Fitting an antibody to UPF0125 protein Q7A_2179

The site on the bacterial UPF0125 protein Q7A_2179 poses a problem of mixed chemistry. Its strands offer leucine, valine and proline side chains along with backbone groups that can take hydrogen bonds, while its helices carry arginine, lysine and glutamate. A binder has to cover the nonpolar surface without stripping water from charges it cannot satisfy.

The target sequence is: MEHVNSELITVEVAYALPDEQVILSLEVPDKTSVEQAIKRSGILERYPQINLETDKVGIFGKICKLNATLSPKDRIEIYRPLIADPKESRRQKAEMEKKNKTAEAASD

The starting antibody Fv is: VH: QVQLVQSGAEVKKPGASVKVSCKAFGYISTDDAIHWVRQAPGQGLEWVGWINPDSGYTNYAQKFQGRVTMTRDTSISTAYMELSRLRSDDTAVYYCARFNNGRGAFDIWGQGTMVTVSS VL: DIQMTQSPSSVSASVGDRVTIACRASESIGYFLNWYQQRPGKAPQLLIYAANHLESGVPSRFSGSGSGTDFTLTINSLQPEDFATYYCQQALSLPFTFGGGTKLEIK

The two are predicted to dock like this:
């Protein structure tokens, strides 16, 4: 493998909000890290609430480290804090459903 | 072909404001952004900020925070940069440029707008 | 902010010469480094993106190399139209930053 191993691969960086999903497509050199692709994508400037020190990331639904390298057509997914841990997300979703039912009953 | 055409040269006094326009001809992807880069006479290039022409989201270099506003009018495919409280060291050529998000580079540049702030 | 340092600030060369221009980033930027050519009185033009990929229409005598913090632009067999100022630029993160430029002059 040569250092001219900067063949470009196409990857995606995705961020899903309750009312919106953004998928940014970009070309990066192979062996680019997950963190580098996220930074290069511009998604952090678009969504300043993203904090890579606390938010989990994954590739096709599987949690990965920020220093993981990418393969062609990988989709990097940035998870919201409340969804990044399936157990915690399930618990918080249940709590939100209770609050929503109470709020709906009160507003009716 | 995509082309960026900027408004004409401006001469301003210190303390005034200037608004430079950048009109796009041809197709620009919703993933691309219009950035503003300036160049003082005889000096290098300095990034000022950017605007997403579709969403209107902006981000500015720290030194211009509070003095620069970038806007767009999607009906005429035009982006604007307004710089207020001008100083003599704001004298520069101001470029708009498209950042091609797929390739990660400024592949299309406007012709530049000379802004002269006379003391 | 990522600082970009270019050297030399100017170079004199003759047609047919081989010229190298260096660019160094204050922290690793991977391969996310672009090179621009600016002729007097004109806007910059993209030459190279992602460290070593030539923009369409750029002659093959131009080449880029490097990764991480150290990058090089090479012009083989210099032509009269190559006398210009060259800028590197990191494209990893905002604010985007440019090298100070290298003015290439005819000897």
């Amino acid at each position: 493998m040569e250092h001219v191993n900067s063949e470009l691969i196409t990857v995606e960086v995705a961020y899903a909000l309750p009312d919106e999903q953004v998928i940014l497509s970009l070309e990066v050199p192979d062996k680019t890290s997950v963190e580098q692709a996220i930074k290069r994508s511009g998604i952090l400037e678009r969504y300043p609430q993203i904090n890579l020190e606390t938010d989990k990331v994954g590739i096709f639904g599987k949690i990965c480290k920020l220093n993981a390298t990418l393969s062609p057509k990988d989709r990097i997914e940035i998870y919201r804090p409340l969804i990044a841990d399936p157990k915690e997300s399930r618990r918080q979703k249940a709590e939100m459903e209770k609050k929503n039912k109470t709020a709906e009953a009160a507003s009716d | 072909q995509v082309q960026l055409v900027q408004s004409g040269a401006e001469v301003k006094k210190p303390g005034a404001s200037v608004k430079v326009s950048c009109k796009a001809f041809g197709y620009i992807s919703t993933d691309d952004a219009i950035h503003w880069v300036r160049q003082a006479p005889g000096q290098g290039l300095e990034w000022v900020g950017w605007i997403n022409p579709d969403s209107g989201y902006t981000n500015y270099a720290q030194k211009f925070q509070g003095r620069v506003t970038m806007t767009r009018d999607t009906s005429i495919s035009t982006a604007y940069m307004e710089l207020s409280r001008l100083r003599s060291d704001d004298t520069a050529v101001y470029y708009c440029a498209r950042f091609n998000n797929g390739r990660g580079a400024f592949d299309i540049w406007g012709q530049g707008t000379m802004v002269t702030v006379s003391s | 902010d990522i600082q970009m340092t270019q050297s030399p600030s100017s170079v004199s060369a003759s047609v047919g010469d081989r010229v190298t221009i260096a660019c160094r980033a204050s922290e690793s930027i991977g391969y996310f480094l672009n090179w621009y050519q600016q002729r007097p009185g004109k806007a910059p033009q993209l030459l190279i993106y992602a460290a070593n990929h030539l923009e369409s229409g750029v002659p093959s005598r131009f080449s880029g190399s490097g990764s991480g913090t150290d990058f090089t632009l090479t012009i083989n067999s210099l032509q009269p139209e190559d006398f210009a100022t060259y800028y590197c630029q990191q494209a990893l993160s905002l604010p985007f930053t440019f090298g100070g430029g290298t003015k290439l002059e005819i000897k």

Every structure and outcome here is a model's prediction, and none comes from an experiment. Binder residues are marked heavy or light, and numbering runs sequentially along each chain, not by an antibody scheme. Each trial edits the best design so far, called the baseline.

At the start, the backbone of CDR-H3 hydrogen-bonds to target E27 and R40, and heavy Y57 lies against target E45 and R46. Light Y31 and F32 meet at target P29, and light L92 rests on target Q36, K39 and R40.

1. Heavy R103K with light L92V is predicted to impair binding. In the baseline, heavy R103 only grazes target E27 and R40, while light L92 packs against target Q36, K39 and R40 and shares a backbone hydrogen bond with R40. The variant cannot be placed reliably, so its contacts are unknown. Valine may be too short to reach the helix, but the effects of the two edits cannot be separated.

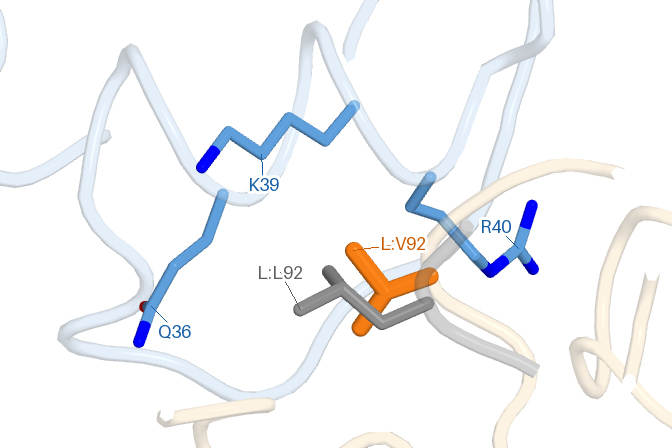
Light L92V beside target Q36, K39 and R40, with the old side chain in gray, the new one in orange and target residues in blue. In every panel, a dashed line is a polar contact in that particular model; the text follows the consensus of the predictions, so the two can differ.

2. With light L92N and light L94Y, predicted binding is weaker. The first edit puts a polar amide where leucine covered target Q36, K39 and R40, and the second puts a large ring where leucine lay against target E45. Lost nonpolar contact or crowding could be responsible, but the modelled pose is too uncertain to say.

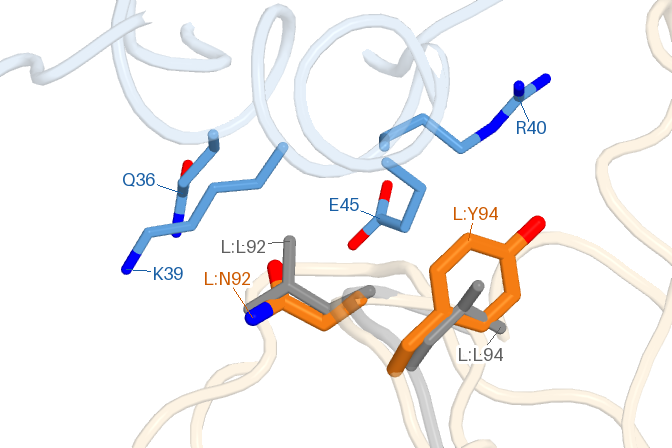
Light L92N and L94Y near target Q36, K39, R40 and E45, with the variant laid onto the earlier design's pose.

3. Light L94H alone makes the design less likely to bind, by the model. Again there is no dependable pose. Histidine might seem a natural partner for target E45, but glutamate also has a hydrocarbon stem, and leucine may suit that part better. The starting design remains the baseline.

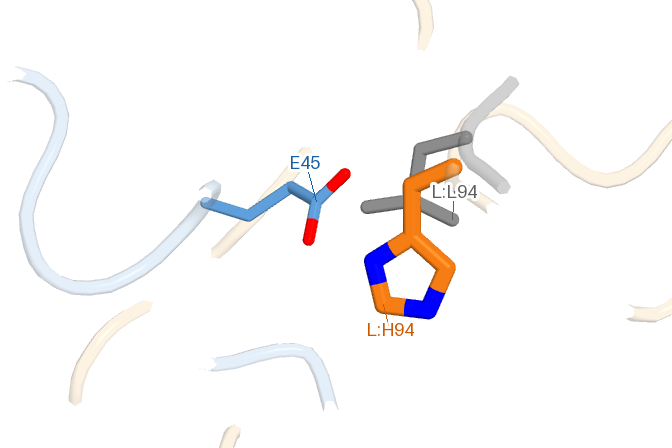
Light L94H next to target E45.

4. Heavy G102A is predicted to improve binding. Glycine and alanine make the same backbone hydrogen bonds, to the backbone of target E27 and to target R40, so the contacts do not explain the gain. Alanine allows fewer backbone conformations and may help hold CDR-H3 in its binding shape. The edit is carried forward.

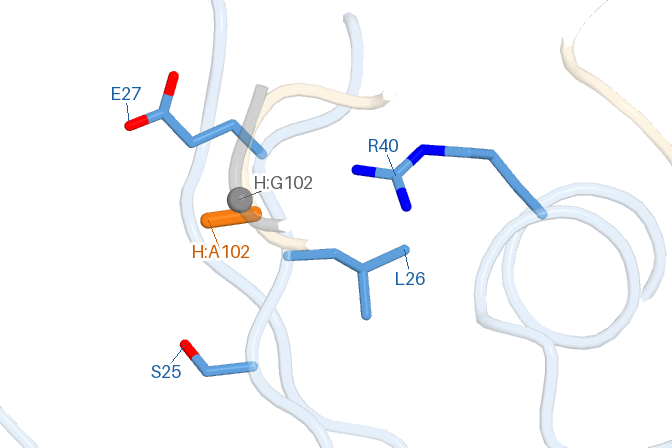
Heavy G102A with target S25, L26, E27 and R40.

5. After light N52S, predicted binding is stronger. The asparagine in CDR-L2 has no consistent partner, whereas serine hydrogen-bonds to N5 in a target loop. Nearby, light A50 comes into contact with target P29, which suggests that CDR-L2 settles closer to the surface. This edit joins the baseline.

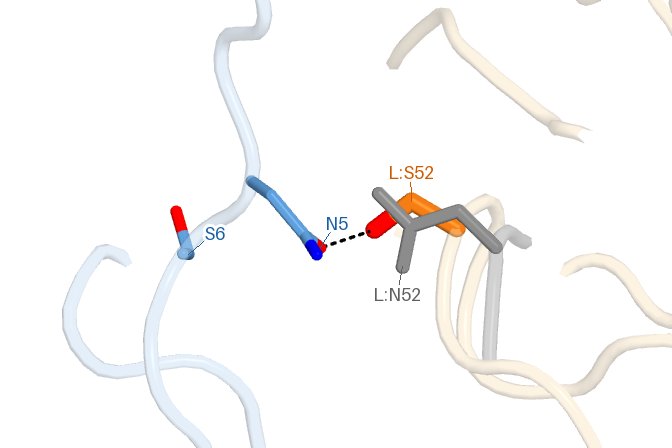
Light N52S beside target N5 and S6.

6. Light S93D is predicted to impair binding greatly. The serine in CDR-L3 only brushes target E45. With aspartate, the binder shifts on the target and the new side chain makes only marginal contact with target K39. Repulsion from target E45 is a plausible cause, since a charge can act where there is little direct contact. The edit is dropped.

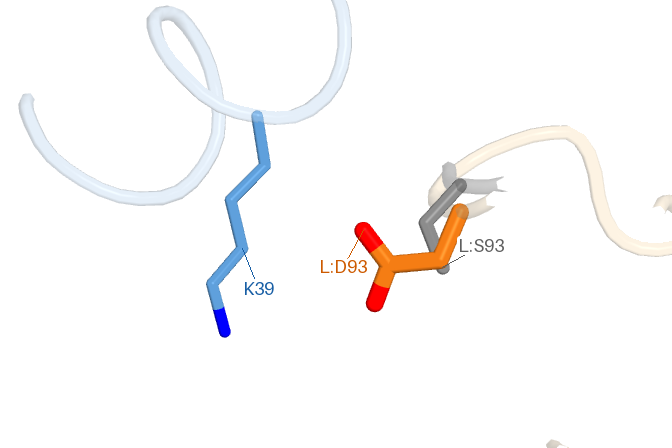
Light S93D near target K39, with the old binder laid onto the new pose.

7. Heavy Y57L with light A50I makes the design far more likely to bind, by the model. Light A50 touches only target P29, but isoleucine spans target L8, E27 and P29, while light Y49 gives up its contact with target L8. Heavy Y57 by now only skims target E45, and leucine there has no lasting contact. Fuller packing against the strands is the likelier explanation, although neither edit is tested alone. Both enter the baseline.

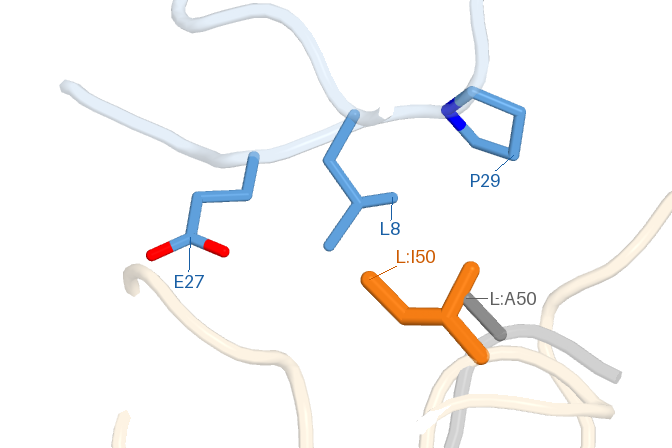
Light A50I with target L8, E27 and P29.

8. Predicted binding is weaker with heavy N101H. The asparagine in CDR-H3 hydrogen-bonds through its side chain to target R40 and the backbone of target S41. Histidine keeps the bond from its own backbone to target R40, but its ring lies on target L24 and bonds to the backbone of target S25. Heavy A102 also recovers a backbone bond to target R40 that the baseline has lost. These gains apparently do not make up for the small amide's links to the helix, and asparagine stays.

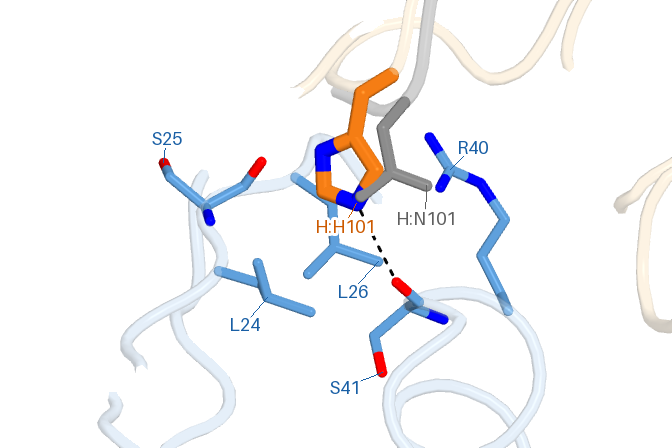
Heavy N101H among target L24, S25, L26, R40 and S41.

9. Heavy D54G together with light S52H is predicted to impair binding. Glycine removes a salt bridge between CDR-H2 and target R46. Histidine trades the serine's hydrogen bond to target N5 for packing on target V4, and light F32 loses touch with target Q36. Either edit could carry the cost, perhaps through a looser heavy loop or an awkwardly seated ring. Neither is kept.

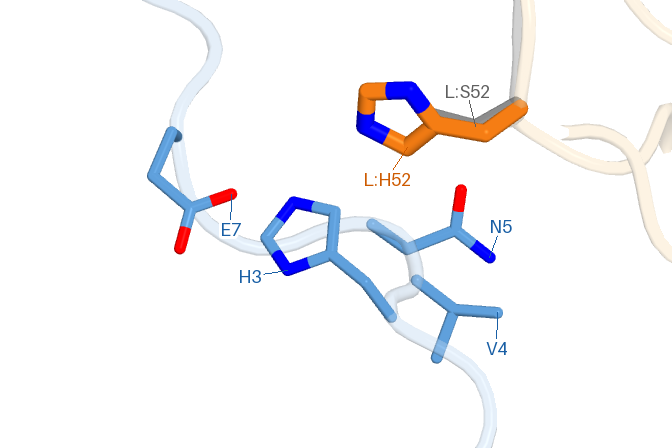
Light S52H near target H3, V4, N5 and E7.

10. With heavy R103E, predicted binding is much weaker. The arginine sits at the fringe of target E27 and R40, and glutamate makes no stable contact. Elsewhere, heavy N101 loses its bond to the backbone of target S41, and light F32 loses target Q36. Reversing the charge near target E27 may push CDR-H3 out of position and disturb its neighbours. The baseline is unchanged.

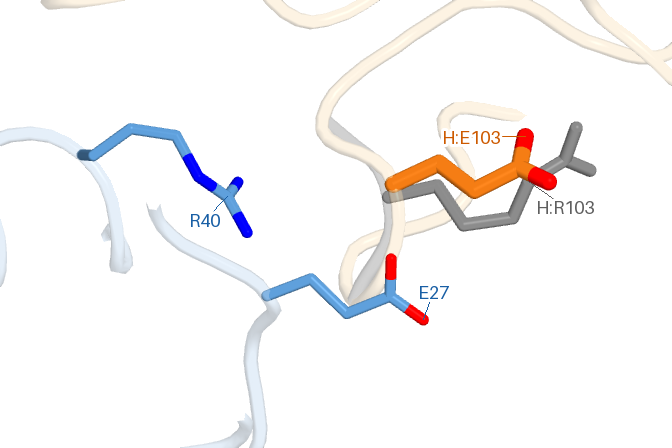
Heavy R103E with target E27 and R40.

11. Light Y31N leaves the design less likely to bind, by the model. Both residues pack against target P29, so no change of partner accounts for the result. Aromatic rings stack well on proline, and a small amide probably gives poorer cover. Tyrosine is retained.

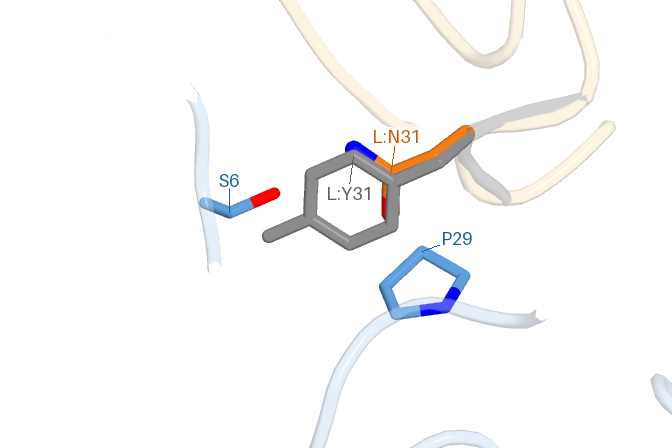
Light Y31N beside target S6 and P29.

12. Light F32S is predicted to impair binding. This CDR-L1 phenylalanine reaches from strand to helix, touching target V28, P29, T32, Q36 and R40. Serine only just reaches target R40, and heavy N101 loses its side-chain bond to that arginine. The ring seems to fill the space between strand and helix, and it may also position the arginine for the heavy chain. It stays in the baseline.

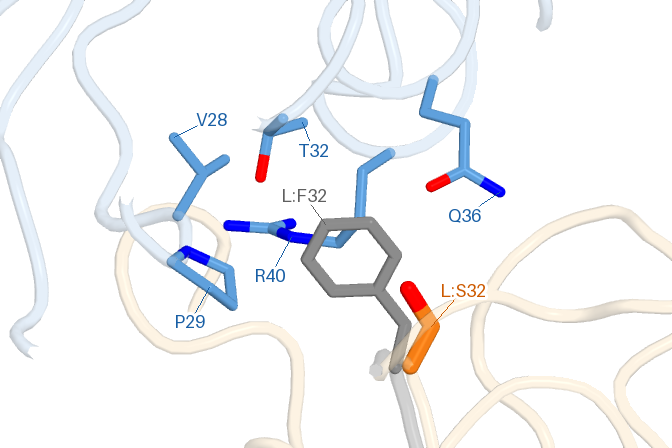
Light F32S among target V28, P29, T32, Q36 and R40.

13. Heavy D54Q with light L92Q gives far weaker predicted binding. Heavy Q54 still packs on target R46 and hydrogen-bonds to it, but cannot form the salt bridge. Light L92 packs on target K39 and R40, whereas glutamine makes only glancing contact with these and target Q36. Light F32 also loses target Q36. A polar side chain may cover the stems of lysine and arginine poorly, though this trial cannot assign the loss to one edit. Both are discarded.

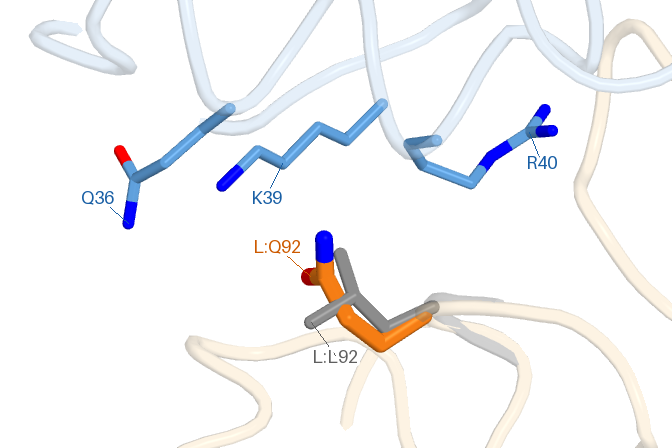
Light L92Q near target Q36, K39 and R40, with the old binder laid onto the new pose.

14. Heavy D54H leaves predicted binding about the same. The salt bridge to target R46 disappears, and histidine finds no regular partner. Surface salt bridges often contribute little because water competes for both charges. By inference, this points toward the light-chain edits in trials 9 and 13, although glycine and glutamine at heavy 54 could have costs of their own. The baseline keeps aspartate.

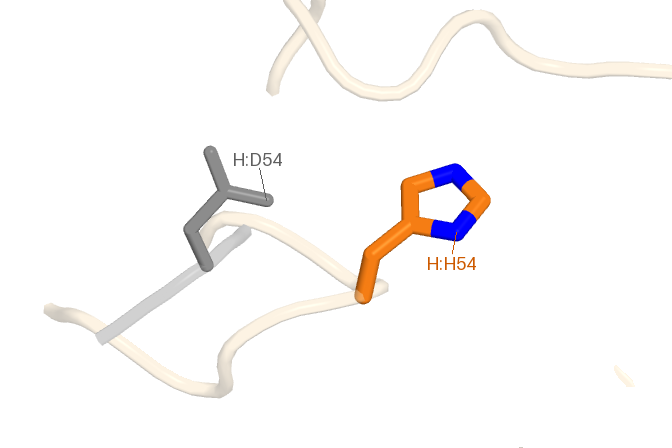
Heavy D54H, with the old binder laid onto the new pose and no target residue close enough to be drawn.

15. With light S52L, predicted binding is essentially unchanged. Leucine gives up the hydrogen bond to target N5 and lies along target V4, N5 and S6. Packing apparently compensates, so that bond is not indispensable. Serine remains.

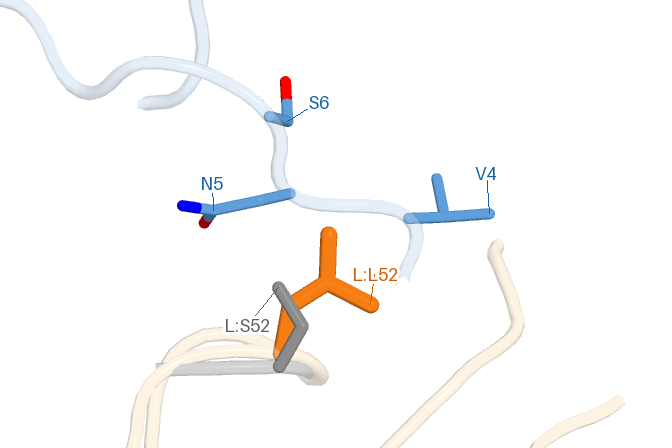
Light S52L alongside target V4, N5 and S6.

The best design overall is the one from trial 7, carrying heavy Y57L, heavy G102A, light A50I and light N52S. Its predicted binding is far stronger than that of the start, and its interface is modelled with confidence.

Its sequence is: VH: QVQLVQSGAEVKKPGASVKVSCKAFGYISTDDAIHWVRQAPGQGLEWVGWINPDSGLTNYAQKFQGRVTMTRDTSISTAYMELSRLRSDDTAVYYCARFNNARGAFDIWGQGTMVTVSS VL: DIQMTQSPSSVSASVGDRVTIACRASESIGYFLNWYQQRPGKAPQLLIYIASHLESGVPSRFSGSGSGTDFTLTINSLQPEDFATYYCQQALSLPFTFGGGTKLEIK

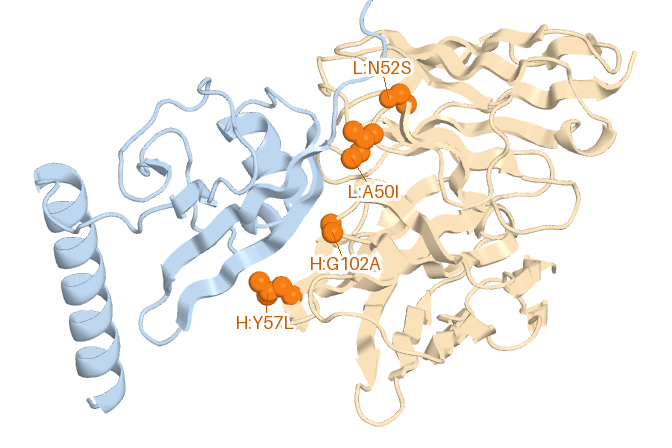
The whole final complex, with the target in pale blue, the binder in pale orange and side chains that differ from the start as orange spheres.

Against this target, the predictions favor nonpolar packing from the light chain combined with hydrogen bonds from CDR-H3. On the light chain, they favor aromatic rings at 31 and 32 around target P29, and leucines at 92 and 94 against target K39, R40 and E45. Isoleucine at light 50 appears to suit the strand surface at target L8, E27 and P29, although the evidence for light 50 and 92 comes only from paired edits. On the heavy chain, they favor asparagine at 101 to bond with target R40 and S41, and alanine over glycine at 102, whose backbone pairs with target E27.

The edges look more tolerant: light 52 accepts serine or leucine, and heavy 54 can exchange its salt-bridging aspartate for histidine. The predictions disfavor replacing the light chain's packing residues with smaller or more polar ones. They weigh heavily against acidic side chains at light 93 and heavy 103, which hardly touch the target but lie close to its glutamates.